Researcher: A lone phenylalanine is the only aromatic residue in this site, which spans a helix and a neighbouring strand of a Roadblock/LC7 domain-containing protein from an unclassified Methylomonas.

The target is MPWFQAQMAELQRLAEEYALSQQQTASNIVNVSEKMRLKRAEFIDAVQVLVDKIGKIKGISACAAYHDGLILAQSAHSAAIDAFGATLQESARAAQQGAALLGLGELEQIVIVGAKNKVAMLSIGPLMLCISSPKQINLALALNRRPH

The starting minibinder is SLSSLLKSPSSALALFIAALALSVFGEEFGLKDKDDDDDDIDVDVVFPNDNTIKITLTNGNGDEVTVYITFNIPKDKRKDIKKNTKEFIKEAAS

Predicted starting complex, target first:
């Protein structure tokens, strides 16, 4: 299994574990609150590690991860992806709402190709991962390479 | 008319994604300097495969922005969903 697909699967697992810890708050609030905090920290740390690794791959310009319209992690020198990240998140929500009306299922990814650059947005559980590159870069091939 | 197209869910999806594309790549596309709304952007929507919508925005100069949207559609439902979506877009465009 390519390393990127393995990382996405692990993040999905951690996101599900965090969501489960939130659902268990009613029975023992002190112990559940600590477990929830630890699961949240583990999830955020894993997101930052993935984003840093992607940002170092040859051919990738920037990478950022968003949750609920807020940035959780970003690669170095990703200021431009910051500036449109909230707009990208809102457009993804609108696309999912339209898709629900048409019965298209869950949104998995959006790729926008301009004249010189492209941006891929990938849904990973509650997370939106944004990756930018020059137009000519094959993102699927680039992401299958191990980071340096 | 444009206002009836804007009320269609398929057209609403296309226009939301088009607005995103323009906000991110508008300078490359050259549209922010245009003063005349009569020379509007052409929007093309196709399904290149069972789980992907391809939206192409083209201005009067031939500049293009392309958006690909991929969904996780169960295999046993893909044919029906694609047919229903095609019919809906066709109805909205007529």
């Amino acid at each position: 299994m390519p390393w990127f697909q393995a990382q996405m699967a692990e993040l999905q697992r951690l996101a599900e574990e965090y969501a489960l810890s939130q659902q268990q708050t009613a029975s023992n609030i002190v112990n559940v609150s600590e477990k929830m905090r630890l699961k949240r920290a583990e999830f955020i740390d894993a997101v930052q590690v993935l984003v840093d690794k992607i940002g170092k791959i040859k051919g990738i310009s920037a990478c950022a991860a968003y949750h609920d319209g807020l940035i959780l992690a970003q690669s170095a020198h990703s200021a431009a992806i910051d500036a449109f990240g909230a707009t990208l998140q809102e457009s993804a929500r609108a696309a999912q709402q339209g898709a629900a009306l048409l019965g298209l299922g869950e949104l998995e990814q959006i790729v926008i190709v301009g004249a010189k650059n492209k941006v891929a947005m990938l849904s990973i559980g509650p997370l939106m991962l944004c990756i930018s590159s020059p137009k000519q870069i094959n993102l699927a091939l680039a992401l299958n390479r191990r980071p340096h | 008319s444009l206002s009836s197209l804007l009320k269609s869910p398929s057209s609403a999806l296309a226009l939301f994604i088009a607005a995103l594309a323009l906000s991110v790549f508008g300078e490359e596309f050259g549209l922010k300097d245009k003063d005349d709304d009569d020379d509007d952007i052409d929007v093309d929507v196709v399904f290149p495969n069972d789980n992907t919508i391809k939206i192409t925005l083209t201005n009067g100069n031939g500049d293009e922005v392309t958006v690909y949207i991929t969904f996780n559609i169960p295999k046993d439902k893909r044919k029906d969903i694609k047919k229903n979506t095609k019919e809906f877009i066709k109805e909205a465009a007529s």

Modeller: All structures and binding effects here are computed predictions, not experimental findings. Each design changes the parent, the best binder so far, and is compared with it.

Researcher: What about F to Y at position 16 and E to K at 28? F16 grazes target S91 and A94; E28 hydrogen-bonds to target A115's backbone.

Modeller: By the model, this design is less likely to bind. Y16 lies against target A94, A95 and G98, and K28 against F84. Either change could be responsible, and neither is kept.

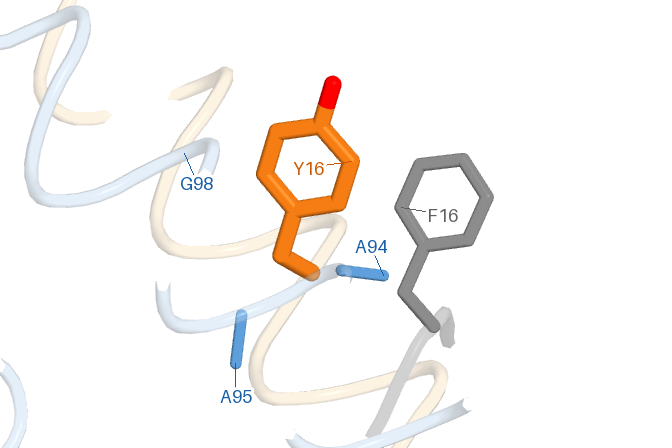
F to Y at position 16, old side chain gray and new orange, with target A94, A95 and G98 blue. The close-ups each come from a single predicted structure, whose polar contacts are dashed; the discussion ignores those that don't recur across predictions.

Researcher: And F to V at position 25 with Y to N at 68? F25 contacts target I112, G114 and N117; Y68 pairs with target V111's backbone and touches V113.

Modeller: Predicted binding is about as likely, so the parent stays. Both side chains lose their contacts, but N68 keeps the backbone bond, which may matter more.

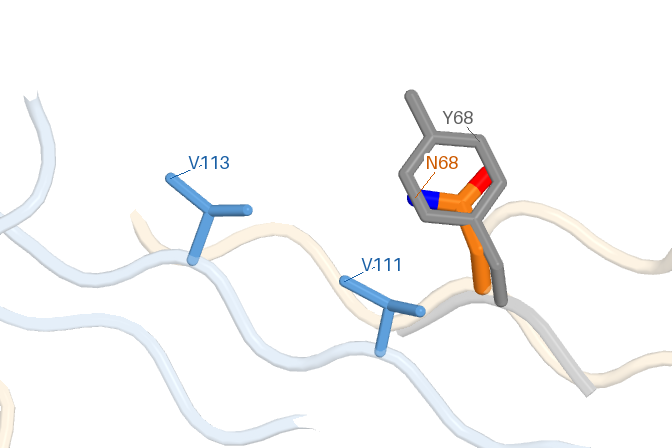
Y to N at position 68, beside target V111 and V113.

Researcher: L to I at position 20 and E to V at 28? L20 touches target S91 and I112; E28 bonds to target A115.

Modeller: The model finds little difference, and both are dropped. I20 meets target S91, A92 and I110, while V28 trades the hydrogen bond for target F84, perhaps an even exchange.

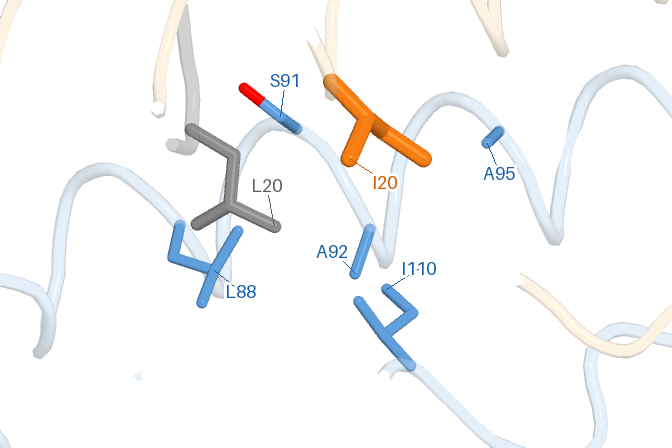
L to I at position 20, near target S91, A92 and I110.

Researcher: What if L to I at position 20 comes with I to M at 73, where I73 rests on target L104?

Modeller: That is more likely to bind, by the model, and becomes the parent. I20 only brushes target S91, but M73 adds a backbone bond to target L104. Binder F29 gains target G114, V119 and a backbone bond to A115. Securing both ends of the site may explain the gain.

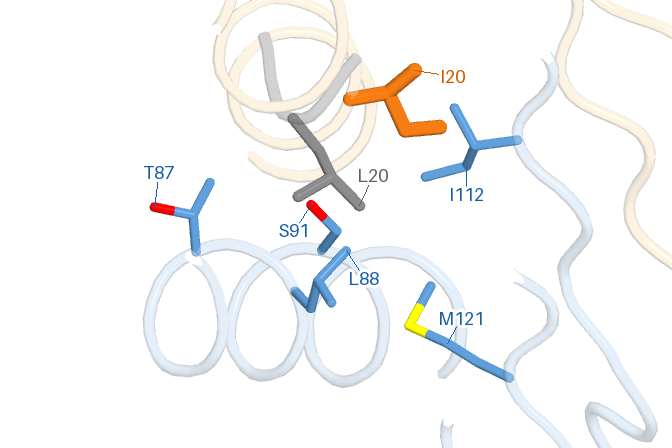
L to I at position 20, near target L88, S91 and I112.

Researcher: S to I at position 10 and N to P at 72? S10 skims target L101; N72 pairs with target E106's backbone.

Modeller: The predicted chance of binding holds steady, and the parent stays. I10 reaches target L102, and P72 target G105. Proline has no amide hydrogen to donate, but new packing may offset the lost backbone bonds.

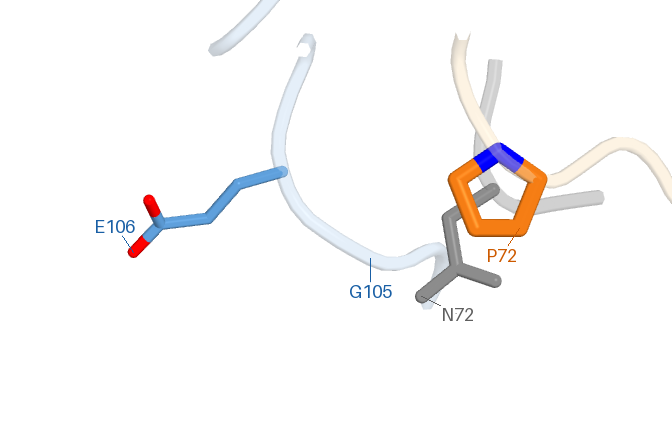
N to P at position 72, beside target G105 and E106.

Researcher: Y to F at position 68 and F to N at 71? Y68 lies along target V111 and V113, and F71 against target A99 and L104.

Modeller: Binding is less likely, by the model. F68 preserves tyrosine's contacts, whereas N71 only grazes target L104 and E106. A polar group in that greasy patch is the likelier cause.

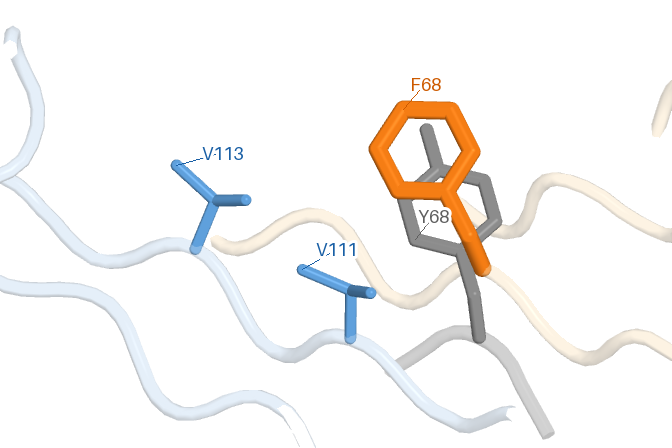
Y to F at position 68, with target V111 and V113.

Researcher: F to L at position 29 and F to W at 88? F29 contacts target F84, I112, G114, A115, N117 and V119; binder F88 touches target L102.

Modeller: The model makes this pair less likely to bind. Neither new residue holds a steady contact, and binder M73 loses its backbone bond, suggesting that both ends loosen.

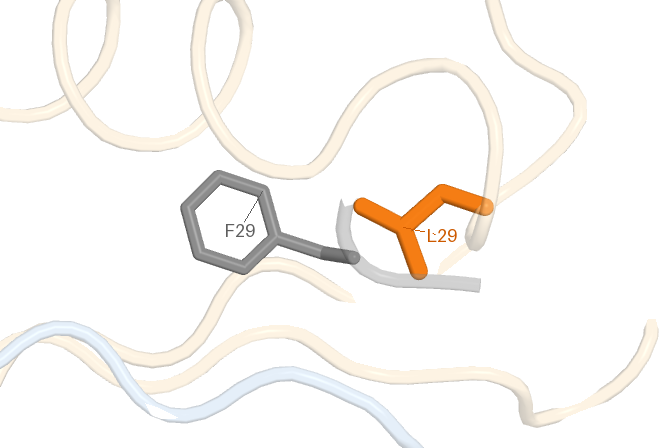
F to L at position 29, with no target residue close enough to show.

Researcher: Suppose F to L at position 29 comes instead with S to K at 23, where serine has no lasting contact?

Modeller: Modelled binding is about as likely as for the parent, which stays. L29 again disengages, and K23 brushes target T87. That points toward W88 in the previous design, unless lysine compensates here.

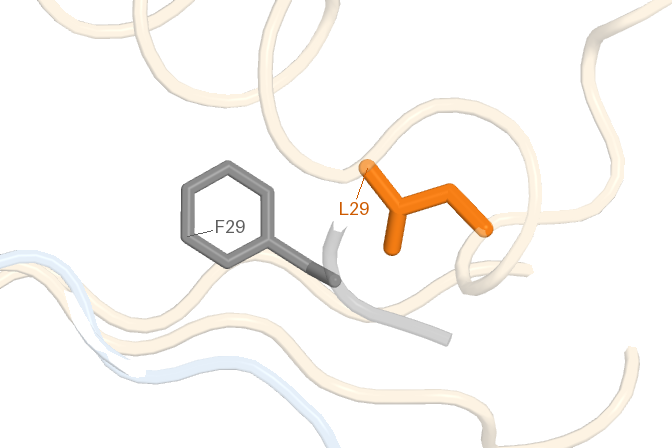
F to L at position 29, without target residues in drawing range.

Researcher: A to P at position 12, L to K at 15 and L to N at 22? None of the originals steadily touches the target.

Modeller: The prediction hardly moves, so none is kept. P12 meets target Q97 and L101, K15 skims target A94, and N22 stays free. These positions may be peripheral.

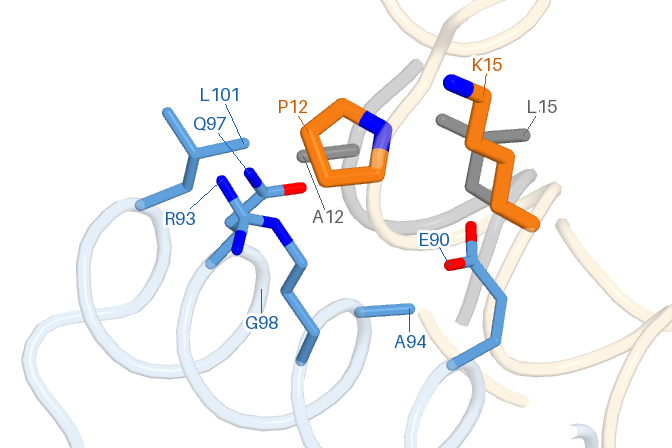
A to P at position 12 and L to K at 15, near target A94, Q97 and L101.

Researcher: E to I at position 28 and T to A at 70? E28's backbone now bonds to target N117; T70 pairs with target E108 and Q109.

Modeller: This is far less likely to bind, by the model. I28 meets target F84 and A70 keeps its pairing, but the binder shifts and its F29 loses contacts. Alanine favors strands less than threonine does, which may contribute.

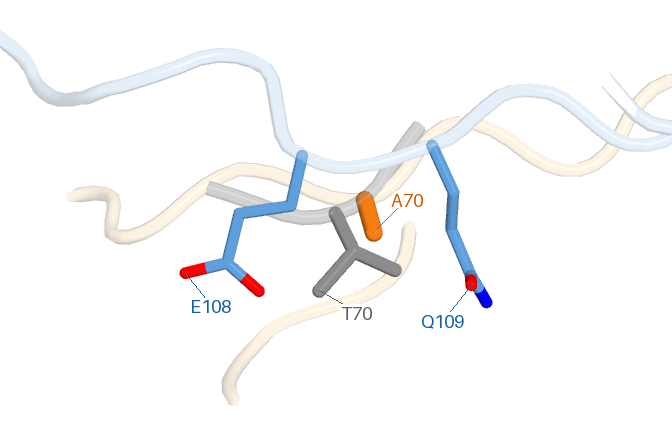
T to A at position 70, opposite target E108 and Q109.

Researcher: L to V at position 31 and F to L at 71? L31 has no stable contact; F71 covers target A99 and L104.

Modeller: The predicted likelihood of binding falls. V31 stays unengaged, L71 moves to target L107, and the pose shifts, costing binder F29 contacts. These contacts alone do not explain the fall.

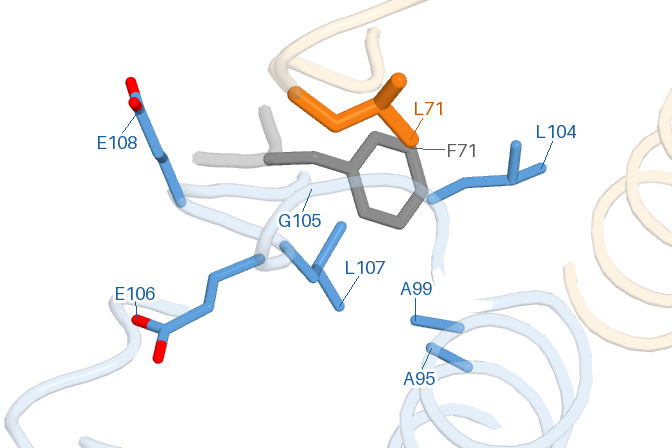
F to L at position 71, among target A99, L104 and L107.

Researcher: From that same patch, F to H at position 71, plus N to Y at 72, the backbone partner of target E106?

Modeller: By the model, binding becomes far less likely. H71 touches target L107 and hydrogen-bonds to L104, which binder Y72 merely grazes. The binder shifts and loses backbone bonds at 72 and 73, plausibly outweighing histidine's new bond.

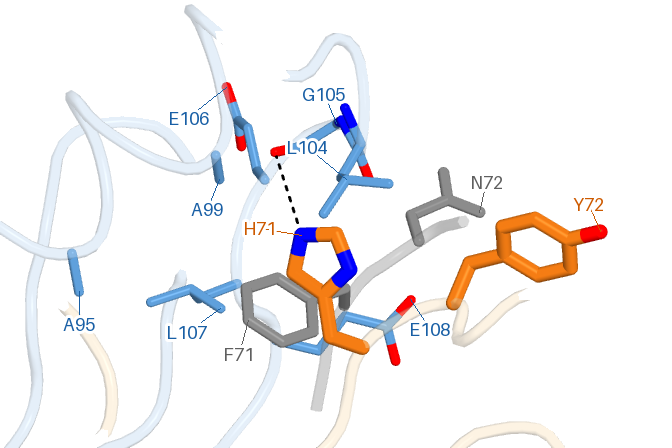
F to H at position 71 and N to Y at 72, near target L104, E106 and L107.

Researcher: E to N at position 28, L to F at 31 and F to L at 88? E28 bonds to target N117, L31 is free, and F88 touches target L102.

Modeller: It is no more or less likely to bind, by the model, so the parent stands. N28 meets target F84, F31 stays free, and binder L88 skims target L102. A ring at 88 seems dispensable.

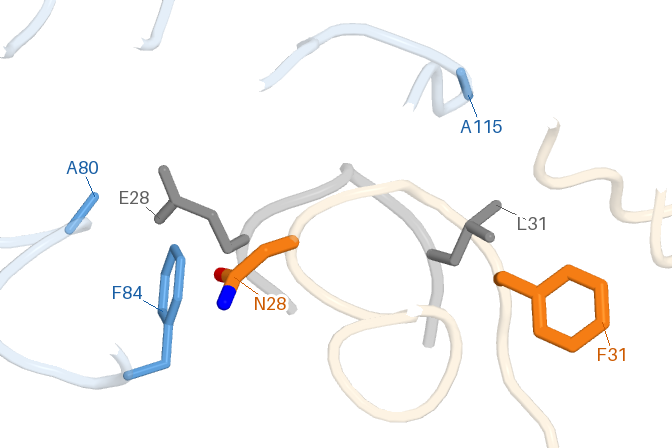
E to N at position 28 and L to F at 31, with target F84 and A115.

Researcher: L to I at position 31, still unengaged, and N to Q at 84, which brushes target L102?

Modeller: Predicted binding is similarly likely, and neither carries forward. I31 makes no steady contact and Q84 still brushes target L102, as might be expected of conservative changes at the margins.

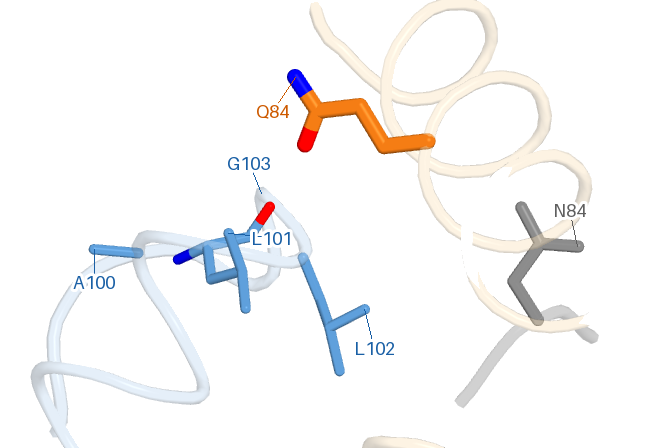
N to Q at position 84, near target L101 and L102.

Researcher: V to A at position 24, E to L at 27 and F to I at 71? Only F71 has steady contacts, with target A99 and L104.

Modeller: The model rates this more likely to bind, making it the parent. The pose shifts: A24 fits against target L88 and I112, L27 covers target F84, T87 and L88, and I71 meets target L107. Binder F29 loses contacts. Replacing a charge with leucine plausibly suits this hydrophobic surface, though no change is isolated.

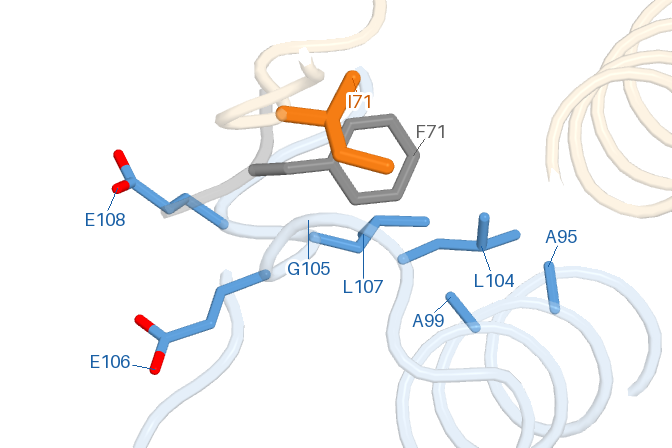
F to I at position 71, among target A99, L104 and L107.

Researcher: S to K at position 23 and N to P at 72? S23 now grazes target L88 and S91; N72 pairs with target E106.

Modeller: Together they make binding more likely, by the model, and both carry forward. K23 lies along target T87 and L88 and hydrogen-bonds to S91; P72 touches target G105. Each appears earlier in a neutral design, so the shifted pose may be what lets them help.

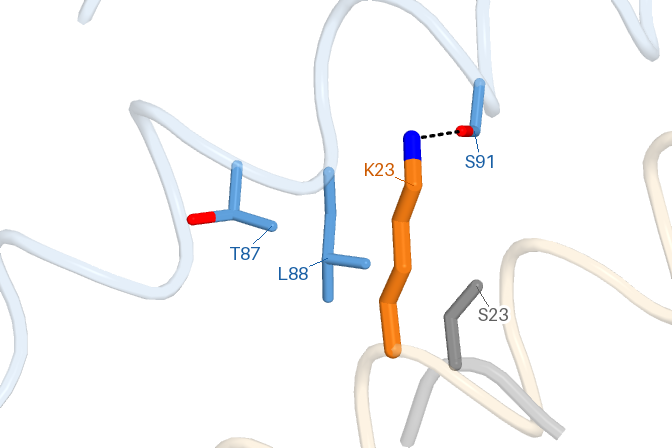
S to K at position 23, beside target T87, L88 and S91.

Researcher: L to V at position 13, K to I at 23 and T to Y at 66? L13 touches target A95, G98, A99 and L102, K23 has the contacts just described, and T66 pairs with target V113.

Modeller: This design is less likely to bind, by the model. V13 trades target A95 for L104, Y66 adds packing against target V113, and I23 keeps its packing but lacks the hydrogen bond. That loss, with binder L27 leaving target A83, T87 and L88, may explain it.

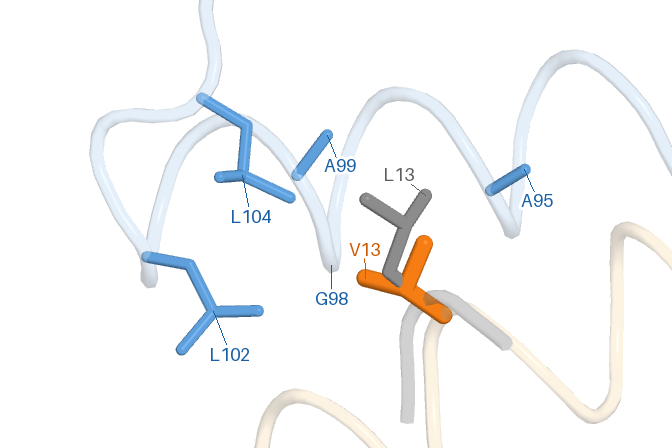
L to V at position 13, near target A95, A99, L102 and L104.

Researcher: Which design is best overall?

Modeller: The parent carrying I20, K23, A24, L27, I71, P72 and M73. By the model, it is far more likely to bind than the start, with a confidently predicted interface.

Its sequence is SLSSLLKSPSSALALFIAAIALKAFGLEFGLKDKDDDDDDIDVDVVFPNDNTIKITLTNGNGDEVTVYITIPMPKDKRKDIKKNTKEFIKEAAS

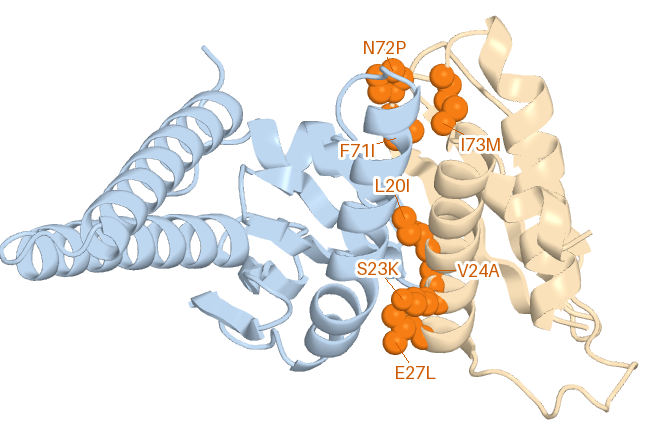
The final complex, target pale blue and binder pale orange, with changed side chains as orange spheres.

Researcher: What does this target want from a binder?

Modeller: The predictions favor a binder strand whose positions 66, 68 and 70 pair with the target backbone between E108 and V113. Alongside it, they favor a helix with hydrophobic residues at 13, 16 and 20, small alanine at 24, leucine at 27 against target F84, and lysine at 23, able both to pack and to bond with target S91. In the binder loop, isoleucine at 71 and proline at 72 suit target L107 and G105.

They caution against polar residues at 71, alanine at 70, tryptophan at 88 and isoleucine at 23, although each of these lessons comes from combined changes.